# Reading an antibody interface with glycine cleavage system H protein

Let's begin with the surface our antibody covered on the glycine cleavage system H protein from Gammaproteobacteria. Its strands mixed hydrophobic side chains with acidic ones, and beside them lay a short loop and a stretch of helix.

The target sequence was: MSNIPAELKYVKSHEWIRVEDDGTVTVGVTDYAQQQLGDVVFVELPEVDTEVGDGDDIAVVESVKAASDIYAPLPGKIIAVNEALVDAPEKVNEDPYGEAWFFRMELANADDLNELLSADDYAAECE

The starting antibody Fv was: VH: QVQLVQSGAEVKKPGASVKVSCKASGYTFTKYNINWMRQAPGQGLEWMGWIMPYPGIAKYADKFQGRVTFTLDTSISTAYMELSRLRSDDTAVYYCARLIHLGGYLDYWGQGTLVTVSS VL: DVVMTQSPLSLPVTLGQPASISCRSSQSLSESNFFSSLHWYLQKPGQSPQLLIYKISNRASGVPDRFSGSGSGTDFTLKISRVEAEDVGVYYCMQRLESTRTFGQGTKLEIK

Backbone model:
């Protein structure tokens, strides 16, 4: 069973989204995704200030046995990336919801948050 | 300009080993994987595996597991492919290519290295 | 193992006419959380392969707009709207699934 924090929002492609107090969002991969990948050895992050559209592939997570492109969950602009994760990609396995955040973004439209899955709806995707 | 320059052609006897080099320039060597392919005369492309310069991990296609080794010298931005216990059917042009991680495609290729295995 | 099947394997074309090359994967490229994509390479006579189309439909730098890629799932197509003499060579599809790469057998395009 994977851990699915109730306070986060999710997408079917196995990214989690945390809405921050200032209305920006933080994005990473779920505990389910890291379990499916196995031991992560490589992460590639987007450039800060990149404008992204819904569903653009913008980052990569790889293990020896599997690789996954990471998709922008919503349209917006990348405002920060977790540079430390590049040097310590195993954090994706160890702390997917904490230290292993991938990037932060400003949303093009805050109402787009309504399109994201609740933890219960995401749990149904992992069955 | 991104460039991958490979070592020159080699002639080997069966049972020997060959080591092909691939020197990269024009980009940060440690940010991209190097993939190795080969192409026997008149045949299609065959993927042999990849190596990540950081953290130095390699993946080999099943067919070559146990006979091929990928190594690096990051101080000179060079990747190496060594194939041992050569057979006549290892006669091929061997290519290195740079992998772009996002999407997983090969954007720049070396010029190829002909390895001929004959008695 | 994933198998990539190209058709036709030999494609003689009259100059100025369209050409179409098919690539089929034995597994869907959109399955599960291991998304992959399909790419096309051209190997001109006597040359190394070169990237033509990446991520299904994106043309590599310097590739004319007469080349287009499309497809999803298991079925992918490369189209040339008007074949020119410089288009002669062997076309390969390639896909990443998990951490491996698999090439199709190649399609040899020739001017008849």
């Amino acid at each position: 069973m994977s851990n699915i924090p109730a306070e986060l929002k999710y997408v079917k492609s196995h990214e989690w989204i945390r809405v921050e107090d200032d209305g920006t969002v933080t994005v990473g991969v779920t505990d389910y995704a890291q379990q499916q990948l196995g031991d992560v050895v490589f992460v590639e992050l987007p450039e800060v200030d990149t404008e992204v559209g819904d569903g653009d592939d913008i980052a990569v997570v790889e293990s020896v046995k599997a690789a996954s492109d990471i998709y922008a969950p919503l349209p917006g602009k990348i405002i920060a990336v977790n540079e430390a994760l590049v040097d310590a990609p195993e954090k994706v396995n160890e702390d997917p919801y904490g230290e292993a955040w991938f990037f932060r973004m400003e949303l093009a439209n805050a109402d787009d948050l309504n399109e994201l899955l609740s933890a219960d709806d995401y749990a149904a995707e992992c069955e | 300009q991104v460039q991958l320059v490979q070592s020159g052609a080699e002639v080997k006897k069966p049972g020997a080993s060959v080591k092909v080099s691939c020197k990269a320039s024009g980009y940060t060597f440690t940010k991209y994987n190097i993939n190795w392919m080969r192409q026997a005369p008149g045949q299609g492309l065959e993927w042999m595996g990849w190596i990540m310069p950081y953290p130095g991990i390699a993946k080999y296609a099943d067919k070559f597991q146990g006979r091929v080794t990928f190594t690096l010298d990051t101080s000179i931005s060079t990747a190496y492919m060594e194939l041992s216990r050569l057979r006549s059917d290892d006669t091929a042009v061997y290519y290195c290519a740079r992998l772009i991680h996002l999407g997983g495609y090969l954007d720049y290729w070396g010029q190829g290295t002909l390895v001929t295995v004959s008695s | 193992d994933v198998v990539m099947t190209q058709s036709p394997l030999s494609l003689p074309v009259t100059l100025g006419q369209p050409a179409s090359i098919s690539c089929r994967s034995s597994q869907s490229l959109s399955e599960s959380n291991f998304f992959s994509s399909l790419h096309w390479y051209l190997q001109k006579p006597g040359q190394s392969p070169q990237l033509l189309i990446y991520k299904i439909s994106n043309r590599a730098s310097g590739v004319p707009d007469r080349f287009s890629g499309s497809g999803s799932g298991t079925d992918f197509t490369l189209k040339i709207s008007r074949v020119e003499a410089e288009d002669v060579g062997v076309y390969y599809c390639m896909q990443r699934l998990e951490s491996t790469r698999t090439f199709g057998q190649g399609t040899k395009l020739e001017i008849k």

Every structure and binding effect I describe was predicted by computation, not measured. Numbering runs sequentially along each chain, and I call the best design at any given moment the incumbent.

## Light-chain R96I

Light-chain R96I was far inferior to the starting design by the score. The arginine, in CDR-L3, had rested against target A67 and formed a salt bridge with D69. With isoleucine, the antibody could not be placed reliably, plausibly because a short, uncharged side chain could not pair with that aspartate.

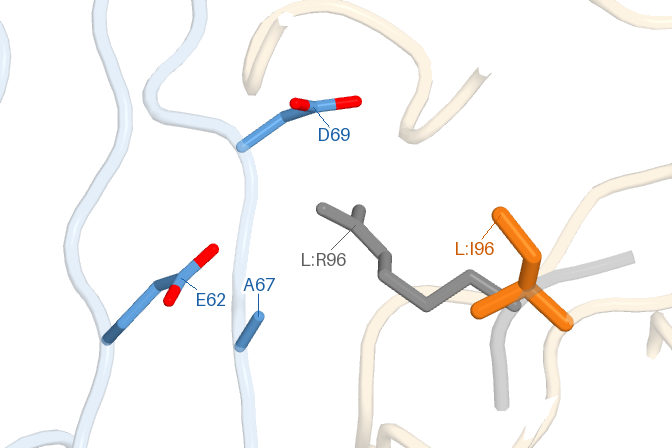
Light-chain R96I, with the old side chain in gray, the new one in orange, and target E62, A67 and D69 in blue. In every panel, a dashed line is a polar contact in that particular model; a bond that most other predictions lack is treated as absent in the text.

## Heavy-chain K31G

With heavy-chain K31G, predicted binding was greatly reduced. This CDR-H1 lysine had only grazed target F42, yet the mutant gave no trustworthy complex. Glycine may have loosened the loop, but the contacts did not explain the loss.

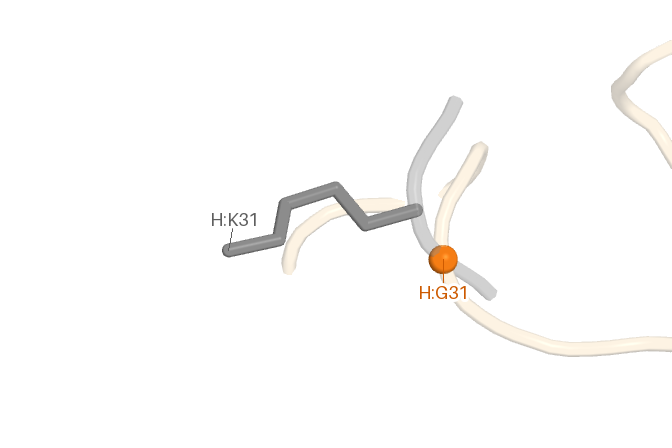
Heavy-chain K31G, with no target residue close enough to draw.

## Heavy-chain K59T

The calculation strongly disfavored heavy-chain K59T. The lysine, in CDR-H2, had just brushed target V64, and threonine left the binding arrangement uncertain. Perhaps reach or charge mattered, though so faint a contact told us little.

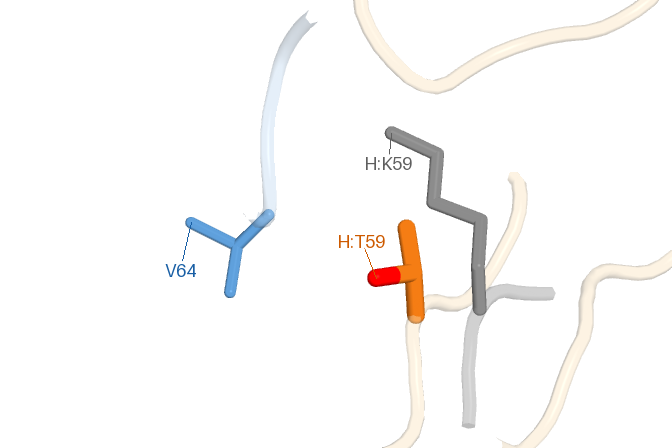
Heavy-chain K59T beside target V64.

## Light-chain N33F

Light-chain N33F improved predicted binding, and this mutant replaced the starting design as the incumbent. In CDR-L1, asparagine had touched target H14 and made a backbone hydrogen bond with S68. Phenylalanine gave up that bond but kept H14 and reached Y32, A33 and Q36 on the target's helix. I would infer that the broader packing of the ring more than paid for the lost bond.

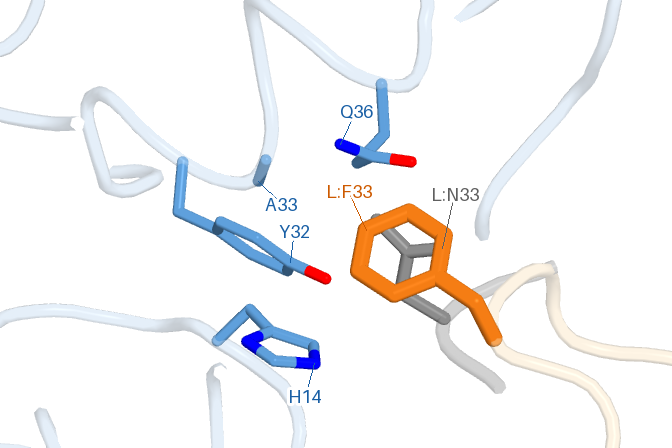
Light-chain N33F with target H14, Y32, A33 and Q36.

## Light-chain E98D

Light-chain E98D was predicted to be harmless, but offered no clear gain and was not kept. The CDR-L3 glutamate had skimmed target K65; aspartate skimmed K65, A66 and A67. The charge was the same and the contacts stayed marginal, which fitted the result.

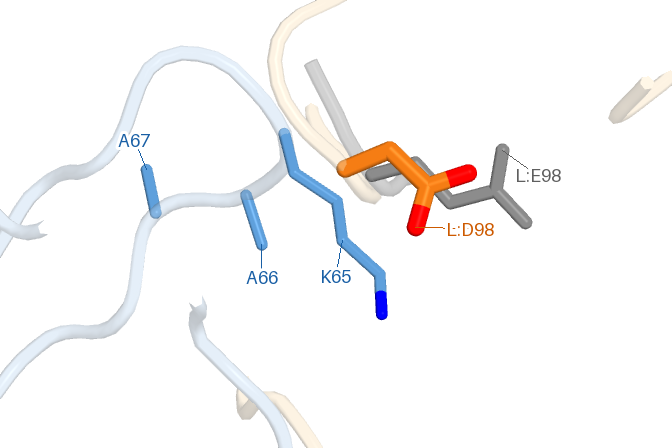
Light-chain E98D near target K65, A66 and A67.

## Heavy-chain H101R

The modelled interaction got much weaker with heavy-chain H101R. This CDR-H3 histidine had nestled against target F42, V60 and E62 while hydrogen-bonding to E62. You might expect arginine to suit a glutamate, but no dependable complex emerged. Its long side chain may not have fitted where the compact ring had.

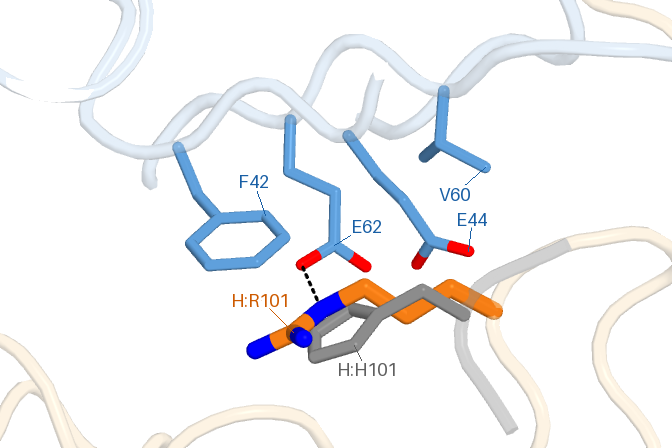
Heavy-chain H101R with target F42, E44, V60 and E62.

## Heavy-chain I57W

Heavy-chain I57W was predicted to be very harmful. The CDR-H2 isoleucine had made hydrophobic contact with target V41 and V64, whereas the mutant found no convincing placement. Tryptophan is hydrophobic too, so its bulk was the likelier problem.

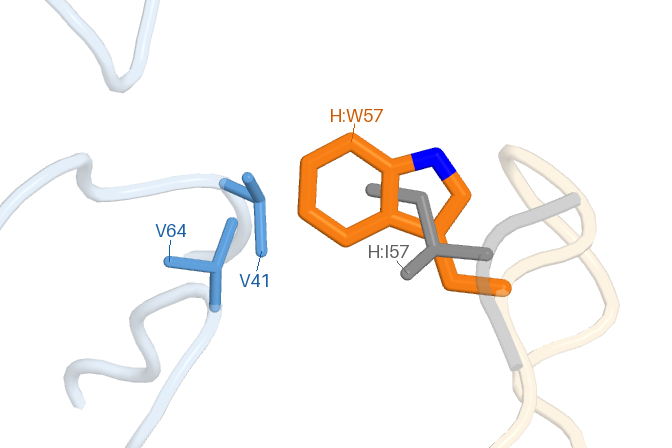
Heavy-chain I57W beside target V41 and V64.

## Heavy-chain H101F

Heavy-chain H101F sharply reduced predicted binding. Histidine's contacts with target F42, V60 and E62 gave way to a complex too uncertain to read. Phenylalanine kept a ring but had no way to hydrogen-bond to E62, suggesting that aromatic character alone was insufficient.

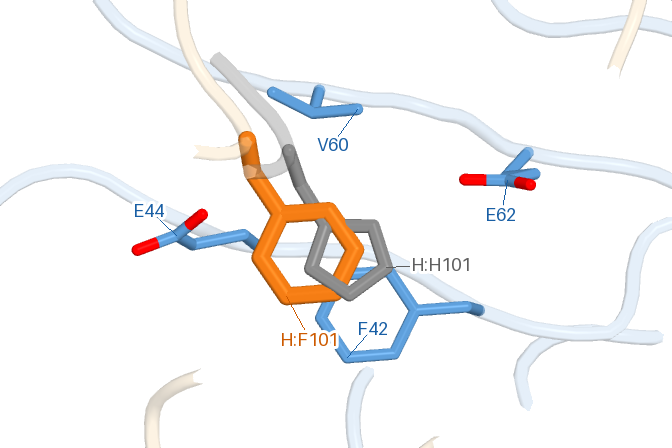
Heavy-chain H101F among target F42, E44, V60 and E62.

## Light-chain F35Y

Predicted binding was essentially unchanged by light-chain F35Y, so the incumbent stayed. The CDR-L1 phenylalanine had leaned on target Y71; tyrosine did likewise and added S13. Elsewhere, heavy-chain K59 gained a hydrogen bond to the backbone of target V64. Notice that extra contacts did not guarantee a better design.

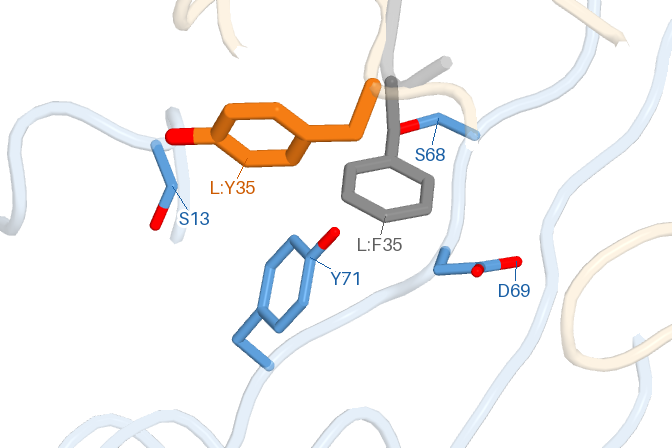
Light-chain F35Y with target S13, S68, D69 and Y71.

## Light-chain F35S

Light-chain F35S was superior by the score and joined N33F in the incumbent. Serine traded the ring's contact with target Y71 for packing against S68 and D69 and a hydrogen bond to the D69 backbone. Its neighbor, light-chain F34, also picked up target K65. A small polar side chain may have let the loop settle against the strand as neither aromatic residue could.

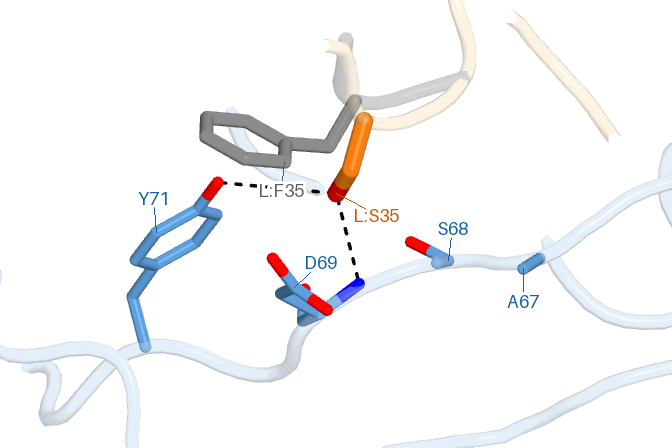
Light-chain F35S with target A67, S68, D69 and Y71.

## Light-chain R101F

The calculation favored light-chain R101F, and the change was carried forward. Neither arginine nor phenylalanine at this CDR-L3 position touched the target consistently. However, light-chain R96 gained a salt bridge with target E62, and heavy-chain K59 a hydrogen bond to the backbone of target V64. The benefit was presumably indirect, perhaps through the way the loops were supported.

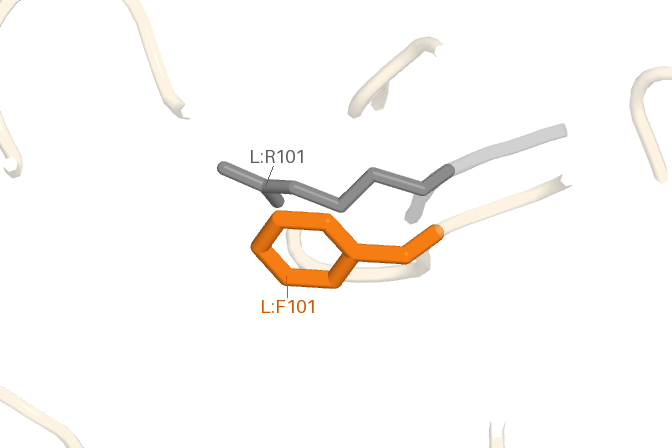
Light-chain R101F, with no target residue near enough to appear.

## Heavy-chain H101L

Heavy-chain H101L was heavily disfavored by the calculation. Leucine might have suited target F42 and V60, but it could not replace histidine's hydrogen bond to E62, and the complex lost any reliable geometry. Taken with arginine and phenylalanine, this suggested a need for compact shape and hydrogen bonding together.

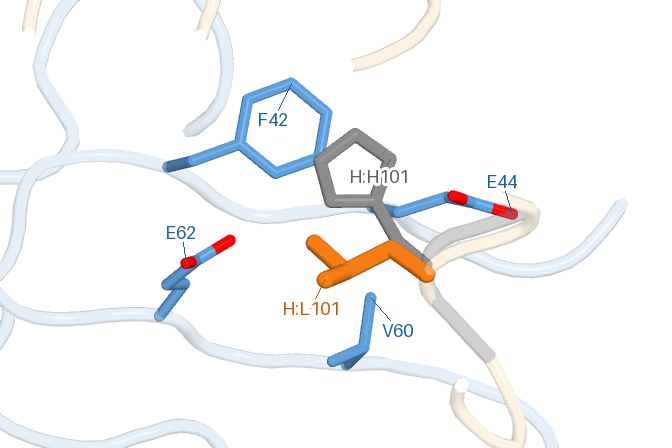
Heavy-chain H101L alongside target F42, E44, V60 and E62.

## Heavy-chain L102Y

Heavy-chain L102Y made the modelled interaction far weaker. The CDR-H3 leucine had lain across target D57, I58, A59, V60 and D69. Tyrosine added a hydrogen bond to the I58 backbone but lost D57 and D69, and the salt bridge between light-chain R96 and target E62 disappeared. The larger ring probably disturbed the fit beyond its own site.

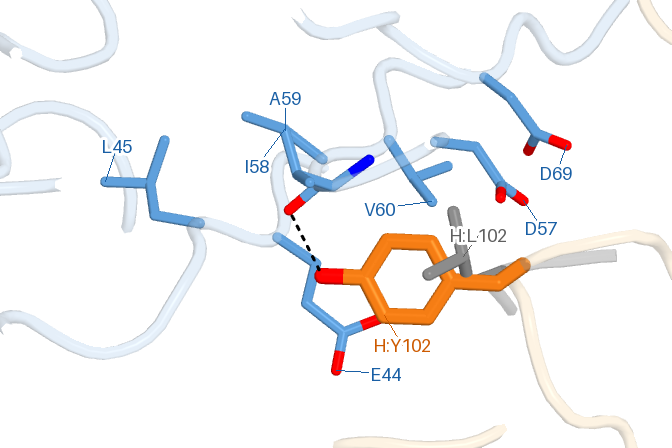
Heavy-chain L102Y with target residues including D57, I58, A59, V60 and D69.

## Heavy-chain M52V

By the score, heavy-chain M52V was greatly inferior to the incumbent. The CDR-H2 methionine had pressed against target V41 and F42, which valine scarcely reached. Heavy-chain N33 gained a hydrogen bond to target E62, and heavy-chain W50 met target V64, but these apparently could not make up for the lost hydrophobic packing.

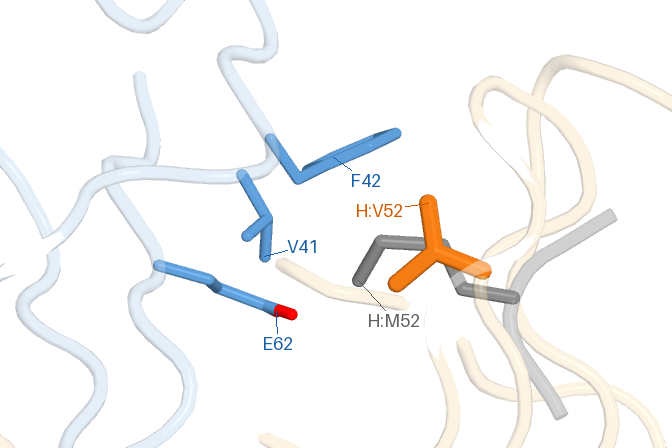
Heavy-chain M52V near target V41, F42 and E62.

## Light-chain S99A

Light-chain S99A left predicted binding about the same and was not retained. The CDR-L3 serine had hydrogen-bonded to the backbone of target V64 and A66, while alanine made only glancing contact with that loop. Light-chain S35 gained a hydrogen bond to target Y71, and light-chain F33 lost target A33. The bonds from S99 may have been worth little more than bonds to water, or the shifts may have cancelled.

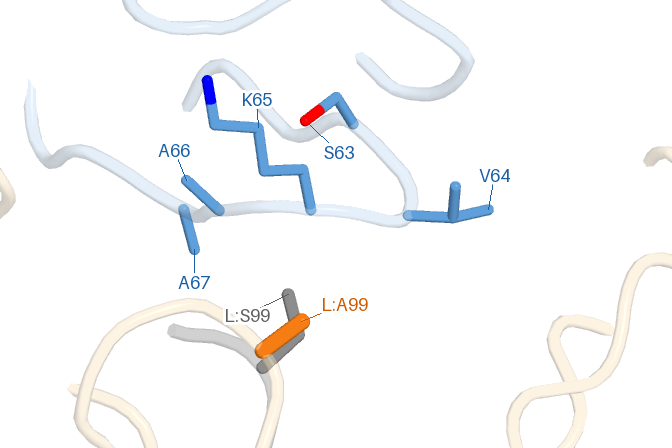
Light-chain S99A beside target S63, V64, K65, A66 and A67.

## Light-chain F34L

Light-chain F34L was predicted to be harmful. In CDR-L1, phenylalanine had spanned Q36 and L37 on the target's helix and K65 and A66 on its loop. Leucine held only L37 and A66, so the breadth of the ring seemed to matter.

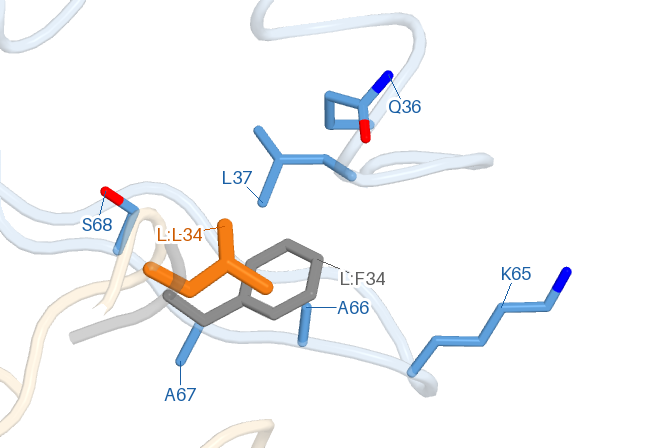
Light-chain F34L with target residues including Q36, L37, K65 and A66.

## Light-chain N33F/F35S/R101F

The best design overall carried light-chain N33F/F35S/R101F with the heavy chain untouched. It was far superior to the start by the score, and its interface was predicted with confidence.

Its sequence was: VH: QVQLVQSGAEVKKPGASVKVSCKASGYTFTKYNINWMRQAPGQGLEWMGWIMPYPGIAKYADKFQGRVTFTLDTSISTAYMELSRLRSDDTAVYYCARLIHLGGYLDYWGQGTLVTVSS VL: DVVMTQSPLSLPVTLGQPASISCRSSQSLSESFFSSSLHWYLQKPGQSPQLLIYKISNRASGVPDRFSGSGSGTDFTLKISRVEAEDVGVYYCMQRLESTFTFGQGTKLEIK

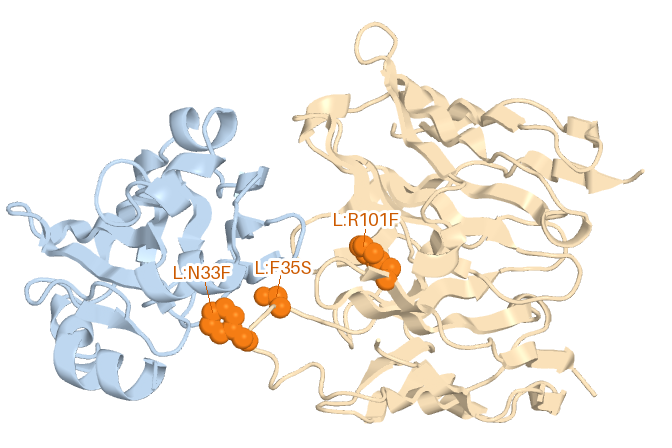
The whole complex, with the target in pale blue, the antibody in pale orange and the light-chain N33F/F35S/R101F side chains as orange spheres.

So what did this target want from a binder? On its strands, the predictions favored closely fitting heavy-chain residues: a long methionine at 52 against target V41 and F42, a modestly sized isoleucine at 57, histidine at 101 to pack and hydrogen-bond with target E62, and leucine at 102 along target D57 to V60.

In the light chain, they favored aromatic rings at 33 and 34 against the target's helix, a small hydrogen-bonding serine at 35, arginine at 96 facing the target's acidic residues, and phenylalanine over arginine at 101, away from steady contact. Light-chain 98 and 99 tolerated conservative changes.

The predictions argued against replacing heavy-chain H101, putting large rings at heavy-chain 57 or 102, shortening heavy-chain M52, or removing the charge of light-chain R96. They also favored keeping heavy-chain K31 and K59, however faint their contacts looked at the start.